The target was a chalcone isomerase domain-containing protein from Vibrio.

Target sequence: MSWFVFDIYDSKLVTPNGEFEVNADVTPHPLALEIRYLRDISREDLLSATEEQWQKMGITAKKPWRDSLELIFPNIKKGDKLTYITDGEKGRLLFIRHDSDKAEVAGDVADQELNDAFLAIWLSPKTQYPSLRAKLIGWNQ

Starting minibinder sequence: QSKKKSKFIFEVVDDDDDDEEEENIITEAMKDFLSNSPLRSYAVKSKWRPVSPTVRMIPVDYEEDQ

Co-folded model of the target and the binder:
Amino acid sequence: MSWFVFDIYDSKLVTPNGEFEVNADVTPHPLALEIRYLRDISREDLLSATEEQWQKMGITAKKPWRDSLELIFPNIKKGDKLTYITDGEKGRLLFIRHDSDKAEVAGDVADQELNDAFLAIWLSPKTQYPSLRAKLIGWNQ
Amino acid sequence: QSKKKSKFIFEVVDDDDDDEEEENIITEAMKDFLSNSPLRSYAVKSKWRPVSPTVRMIPVDYEEDQ
Repeated sequence: MSWFVFDIYDSKLVTPNGEFEVNADVTPHPLALEIRYLRDISREDLLSATEEQWQKMGITAKKPWRDSLELIFPNIKKGDKLTYITDGEKGRLLFIRHDSDKAEVAGDVADQELNDAFLAIWLSPKTQYPSLRAKLIGWNQ
Repeated sequence: QSKKKSKFIFEVVDDDDDDEEEENIITEAMKDFLSNSPLRSYAVKSKWRPVSPTVRMIPVDYEEDQ
């Protein structure tokens, strides 16, 4: 059920001073993307859906990318949050269980291409979710 | 065909109190993440804020099996 991964959730984008600059890459400055899931999602479904989105966007996934994300992605229960933070080059995934108020570090993304490719799913002009992107970056649609 | 109609329902999640707590969590995590980065000063001096309210996205044709 990989289509549930990117089709149903709560999300917000948090940036320095609440602004998102569109004049550069998908990660033009440090930022955080918070996602609260509304259904259970397995690690395998997170991985498969991510790769499917890259394929639909014309992003050629590299072999190590799946291995890296497999070490990072958790199994999701309804209400869990994943928050991805980035400095524009590297990223870190925070995991907040629905029954906890503490953030855990699920893992880091050291590869800039993977960091960009992952965030592109939401923030690229080529996203499969253009209405969501517009809302996340502060544009009314 | 799908280009002619919205594929999703979007709702604003009204959760202002949780937003402040989450902003603090993100701020602290970002400070820790950037502790050895050239961007540390920029990140520490910034007020980390949502660009928009939390948005709920649900497919229009989504059939719940719960």

All structures and effects on binding were computed rather than measured, and are best read as plausible estimates.

## Design 1: F10W

The substitution F10W came out behind in the prediction against the starting sequence, which served as the reference. On the binder's first strand, F10 lay against target helix residues S131, L132 and K135. Tryptophan reached the same partners, while binder I58 lost contact with target I8. The larger ring may have disturbed the neighbouring strand without finding new surface.

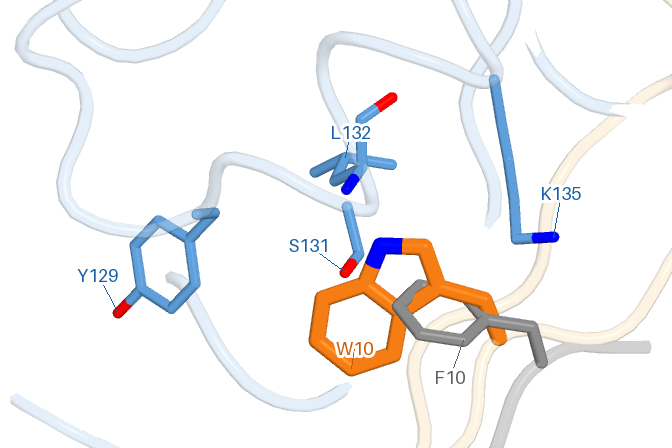
F10W beside target Y129, S131, L132 and K135, with the old side chain gray, the new one orange and target residues blue. Each close-up shows one of several predicted models, with close polar atoms joined by dashes; the discussion ignores those that don't recur across predictions.

## Design 2: L39A and V51S

Together, L39A and V51S were predicted to be deleterious. In the binder's second helix, A39 kept leucine's contact with target P30 but no longer reached D87. Binder loop residue V51 had nestled against target L13, T15 and I137. Serine kept the backbone pairing and added hydrogen bonds to the target backbone at L13 and L136, but retained only I137 as a packing partner. Reduced nonpolar contact was a plausible cause, though neither substitution was isolated.

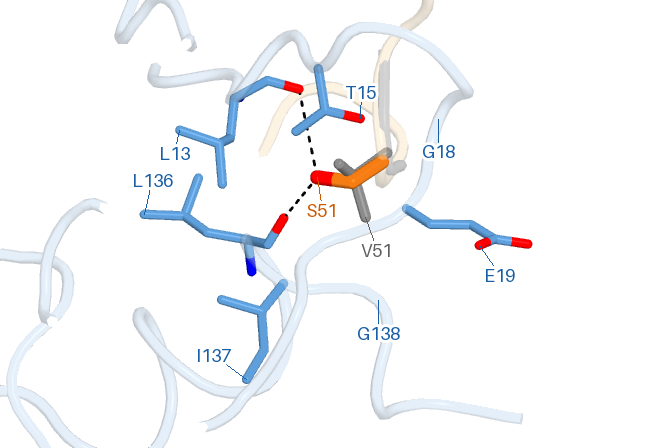
V51S among target L13, T15, L136 and I137.

## Design 3: L39Y

L39Y was predicted to be tolerated, and the reference stayed unchanged. Leucine had touched target P30 and D87, whereas tyrosine touched only D87. Losing the proline contact apparently cost little when a large side chain remained here.

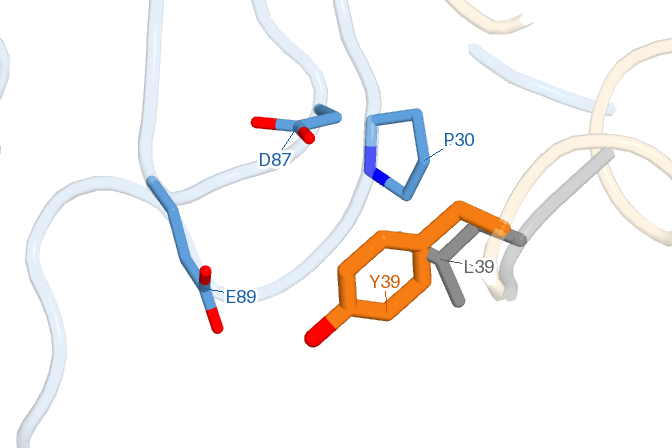
L39Y near target P30, D87 and E89.

## Design 4: D61E

The prediction for D61E was neutral. Neither acidic side chain held a steady target contact from this position on the binder's third strand. Elsewhere, binder F10 traded target S131 for Y129, and binder M57 and I58 lost target L132 and I8, respectively, with no evident net effect.

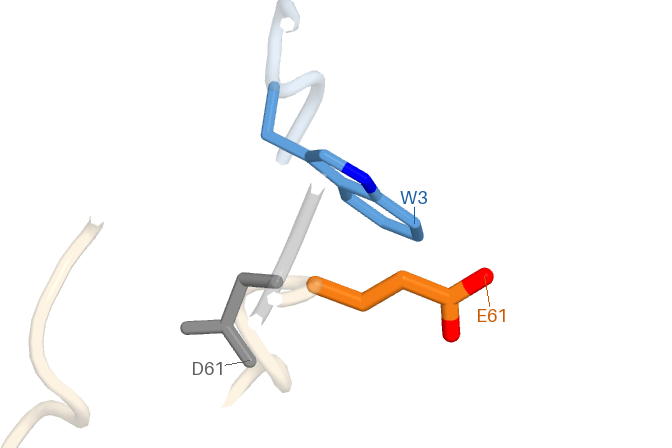
D61E with target W3.

## Design 5: E22K

E22K came out level with the reference. On the binder's first helix, E22 had formed salt bridges with target K12 and K81 while sitting near the like-charged target E34. Lysine bridged to target D101 instead. This mixed patch seemed to offer a partner for either charge.

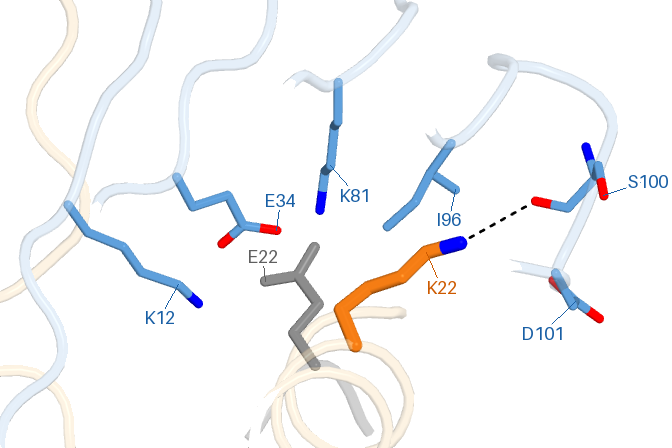
E22K among target K12, E34, K81 and D101.

## Design 6: I25K and F33E

The pair I25K and F33E was predicted to be severely damaging. Both lay on the binder's first helix, where position 25 only grazed the target before and after. F33 had spread across target I85, T86, D87, K90, G91 and R92, but glutamate met only R92, forming a salt bridge. Binder I26 and A29 also lost target A32 and L94, respectively. An ion pair was probably a poor replacement for a broad aromatic contact, although I25K may have contributed.

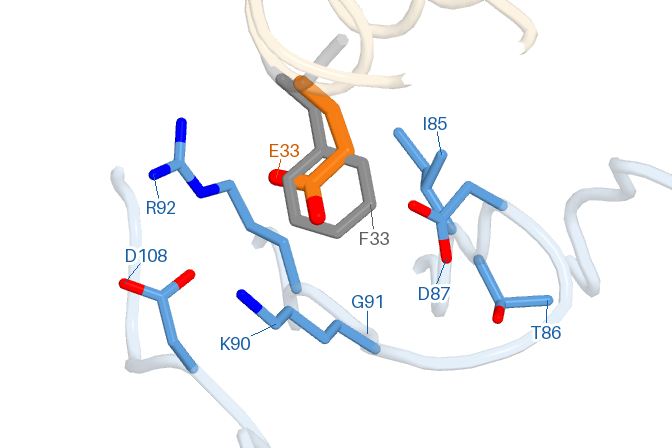
F33E beside target I85, T86, D87, K90, G91 and R92.

## Design 7: R49L

R49L was predicted to be neutral. On the binder's second strand, both residues made a backbone hydrogen bond with target T15 and rested against target N17. Neither interaction required a positive charge, which likely explained the tolerance.

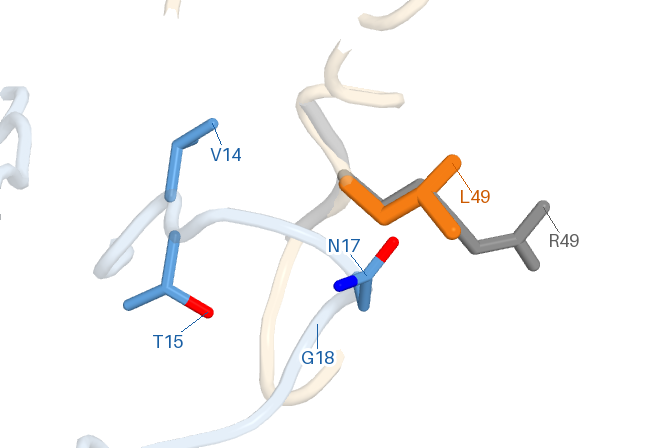
R49L alongside target V14, T15, N17 and G18.

## Design 8: Y42F

With Y42F, the prediction was essentially unchanged. This ring on the binder's second helix lay against target P16 and P30 with or without its hydroxyl. Aromatic faces sit well against proline rings, and the hydroxyl appeared dispensable.

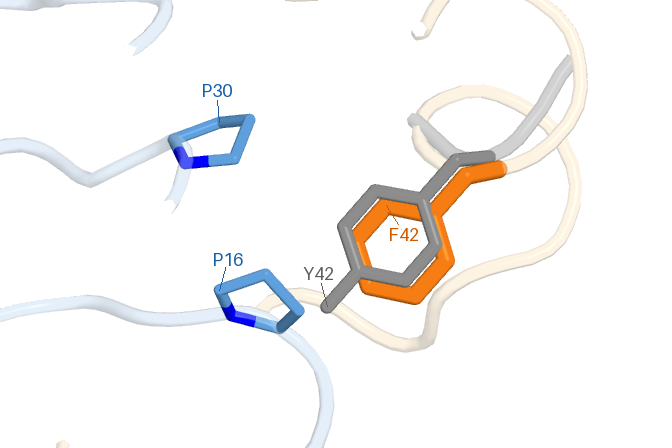
Y42F with target P16 and P30.

## Design 9: V55S

V55S was tolerated in the prediction. On the binder's third strand, serine gave up valine's contact with target K135 but preserved the backbone hydrogen bond to target S11. Strand pairing seemed to matter more here than the side chain.

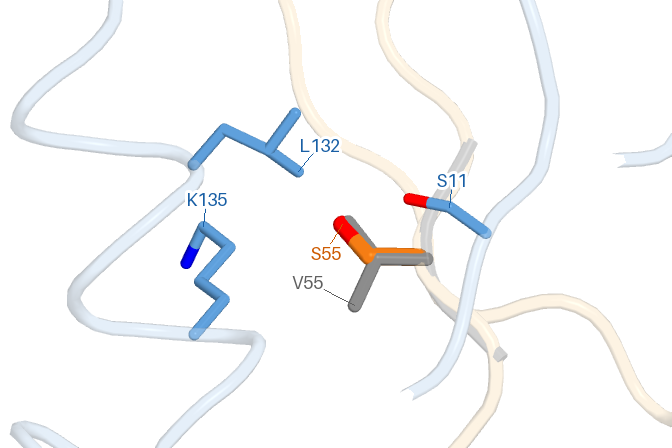
V55S near target S11, L132 and K135.

## Design 10: S46N

S46N came out neither ahead nor behind, leaving the starting sequence as the reference. This binder loop position touched target P16 as either serine or asparagine. The amide found no new hydrogen bond to the target, consistent with an even exchange of small polar residues.

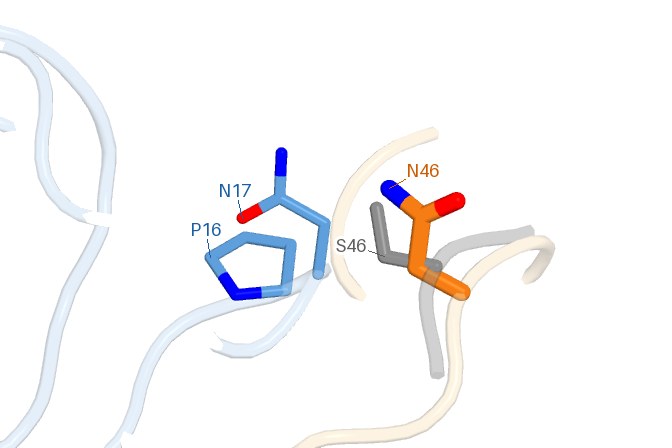
S46N beside target P16 and N17.

## Design 11: F8I and S37L

Combining F8I with S37L put the design far behind in the prediction. On the binder's first strand, F8 had contacted target D7 and Y129, and isoleucine kept only Y129. In a binder loop, L37 pressed against target D87, which serine had merely brushed. Binder E22 also lost its salt bridge to target K12. Removing the ring or crowding a carboxylate with a nonpolar group could each have hurt, and the two could not be separated.

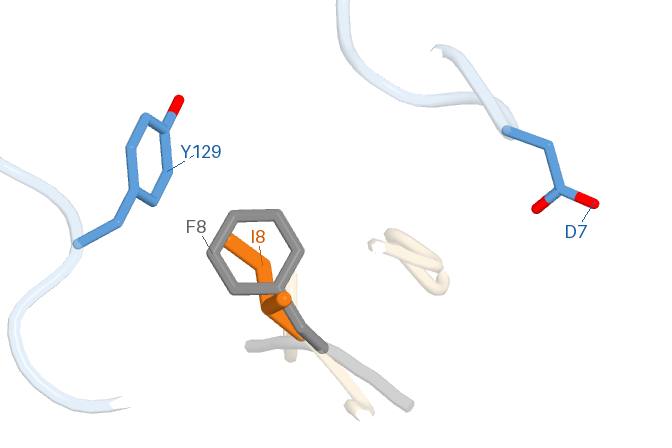
F8I with target D7 and Y129.

## Design 12: S52A and P59M

Combining S52A with P59M was predicted to be beneficial, and this design became the reference. In a binder loop, A52 lost serine's hydrogen bond to the backbone of target K135 and made only glancing contacts. On the third strand, P59 had leaned on target D7 and I8, whereas methionine lay against target F6 and I8 and formed a backbone hydrogen bond with F6.

Proline lacks an amide hydrogen and restricts the backbone, so replacing it plausibly let the pairing between binder and target strands extend. Binder V12 and I25 also gained contacts with target K135 and I96, respectively. Neither substitution was tested alone, so the credit belonged to the pair.

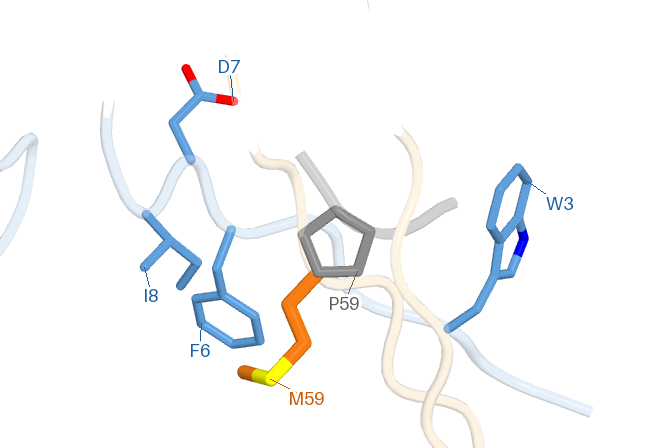
P59M alongside target W3, F6, D7 and I8.

## Design 13: E23L

E23L came out ahead in the prediction and joined S52A and P59M in the reference. The glutamate on the binder's first helix had no steady target partner. Leucine reached target V14, already contacted by binder I26 and W48, and probably enlarged that hydrophobic cluster. A salt bridge also appeared between binder D15 and target K12.

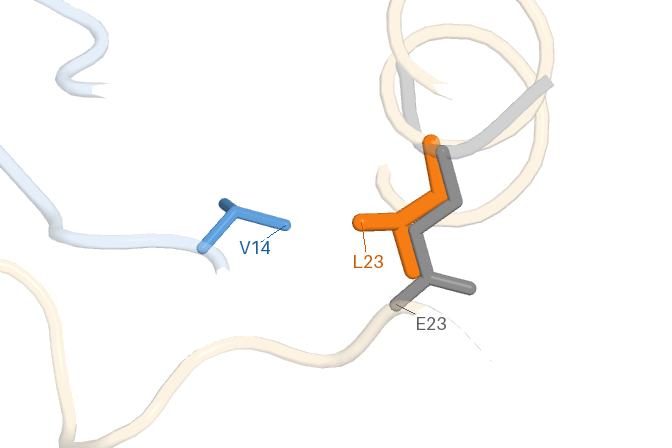
E23L beside target V14.

## Design 14: I26T and A29P

I26T with A29P was predicted to be strongly deleterious. On the binder's first helix, I26 had sat against target V14, A32 and T83, while the smaller, more polar threonine held no steady contact. P29 kept alanine's contact with target L94 and added target V105 and a backbone hydrogen bond to target R92. Binder D15 and D19 lost their salt bridges to target K12. Lost hydrophobic packing, helix distortion by proline, or both could have been responsible.

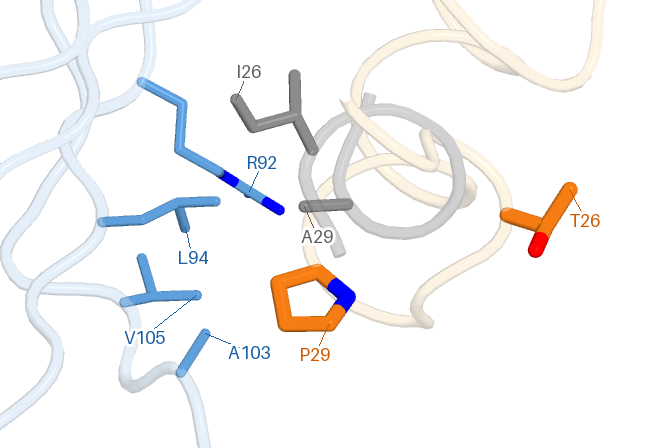
A29P and I26T near target R92, L94, A103 and V105, with the old binder laid onto the new pose.

## Design 15: L34R and Y62M

The design carrying L34R and Y62M fell behind the reference in the prediction. On the binder's first helix, L34 had rested on target D87, but arginine only skimmed target K90. On the third strand, M62 kept tyrosine's contact with target W3 and added target M1. Binder L23, F33 and L39 lost target V14, I85 and D87, respectively. This suggested that the helices were less well seated, without establishing which substitution was responsible.

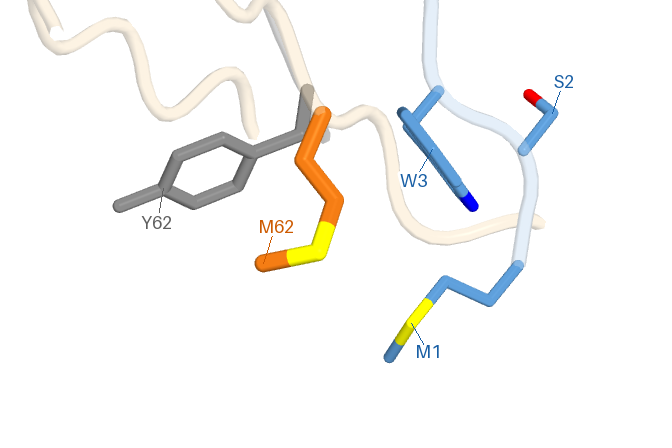
Y62M with target M1, S2 and W3.

## Design 16: L34K

L34K alone was predicted to be damaging. Lysine lost leucine's contact with target D87, formed no salt bridge with it, and lay at the fringe of target K90 and R92. Binder M30 lost target I85, and binder D15 and D19 lost their bridges to target K12. A positive charge seemed poorly suited to this basic neighbourhood, an inference that also fitted the design containing L34R.

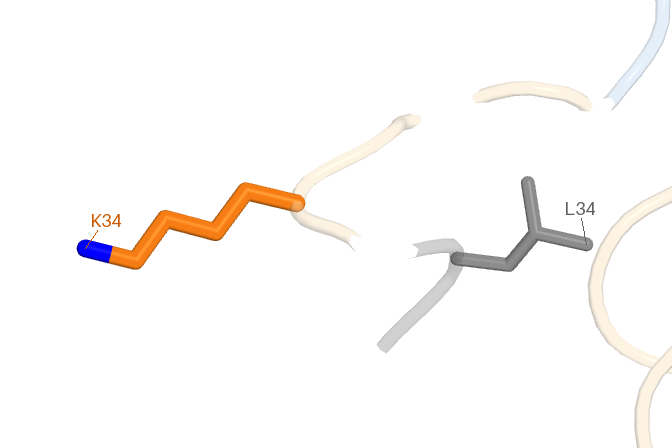
L34K with the old binder laid onto the new pose and no target residue close enough to be drawn.

## Overall best design

The best design was design 13, carrying E23L, S52A and P59M. It came out far ahead of the starting sequence in the prediction, with a confidently modelled interface.

Final sequence: QSKKKSKFIFEVVDDDDDDEEELNIITEAMKDFLSNSPLRSYAVKSKWRPVAPTVRMIMVDYEEDQ

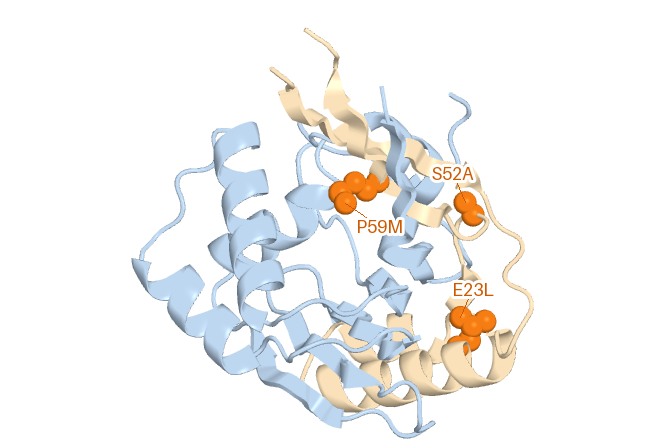
The whole final complex, with the target pale blue, the binder pale orange and the side chains of E23L, S52A and P59M as orange spheres.

## What the predictions favored

The predictions favored a binder that paired its backbone with the target's N-terminal strands. In the best design, binder R49, V51, V55, M57, M59, D61 and E63 made these hydrogen bonds between target S2 and T15. Methionine in place of proline at 59, tested only alongside alanine at 52, suggested a preference for a residue able to continue that pairing.

They also favored a hydrophobic face on the binder's first helix: aliphatic L23 and I26 around target V14, aromatic F33 over target I85 to R92, and L34 against target D87. Binder W48 and an aromatic ring at 42 covered target P16 and P30, V51 met target L13 and I137, and F8 and F10 met target Y129. Acidic binder residues complemented target K12, K81 and R92, although position 22 accepted either charge. Binder positions 39, 42, 46, 49, 55 and 61 each tolerated the single substitution tried.

The clearest choices to avoid in the binder were tryptophan at 10 and a positive charge at 34. Paired substitutions argued, with less certainty about the individual cause, against polar replacements at 26, 33 and 51, proline at 29, smaller side chains at 8 and 39, lysine at 25 and leucine at 37. In the designs that traded nonpolar packing at 33 or 51 for a salt bridge or hydrogen bonds, the predictions favored keeping the original residues.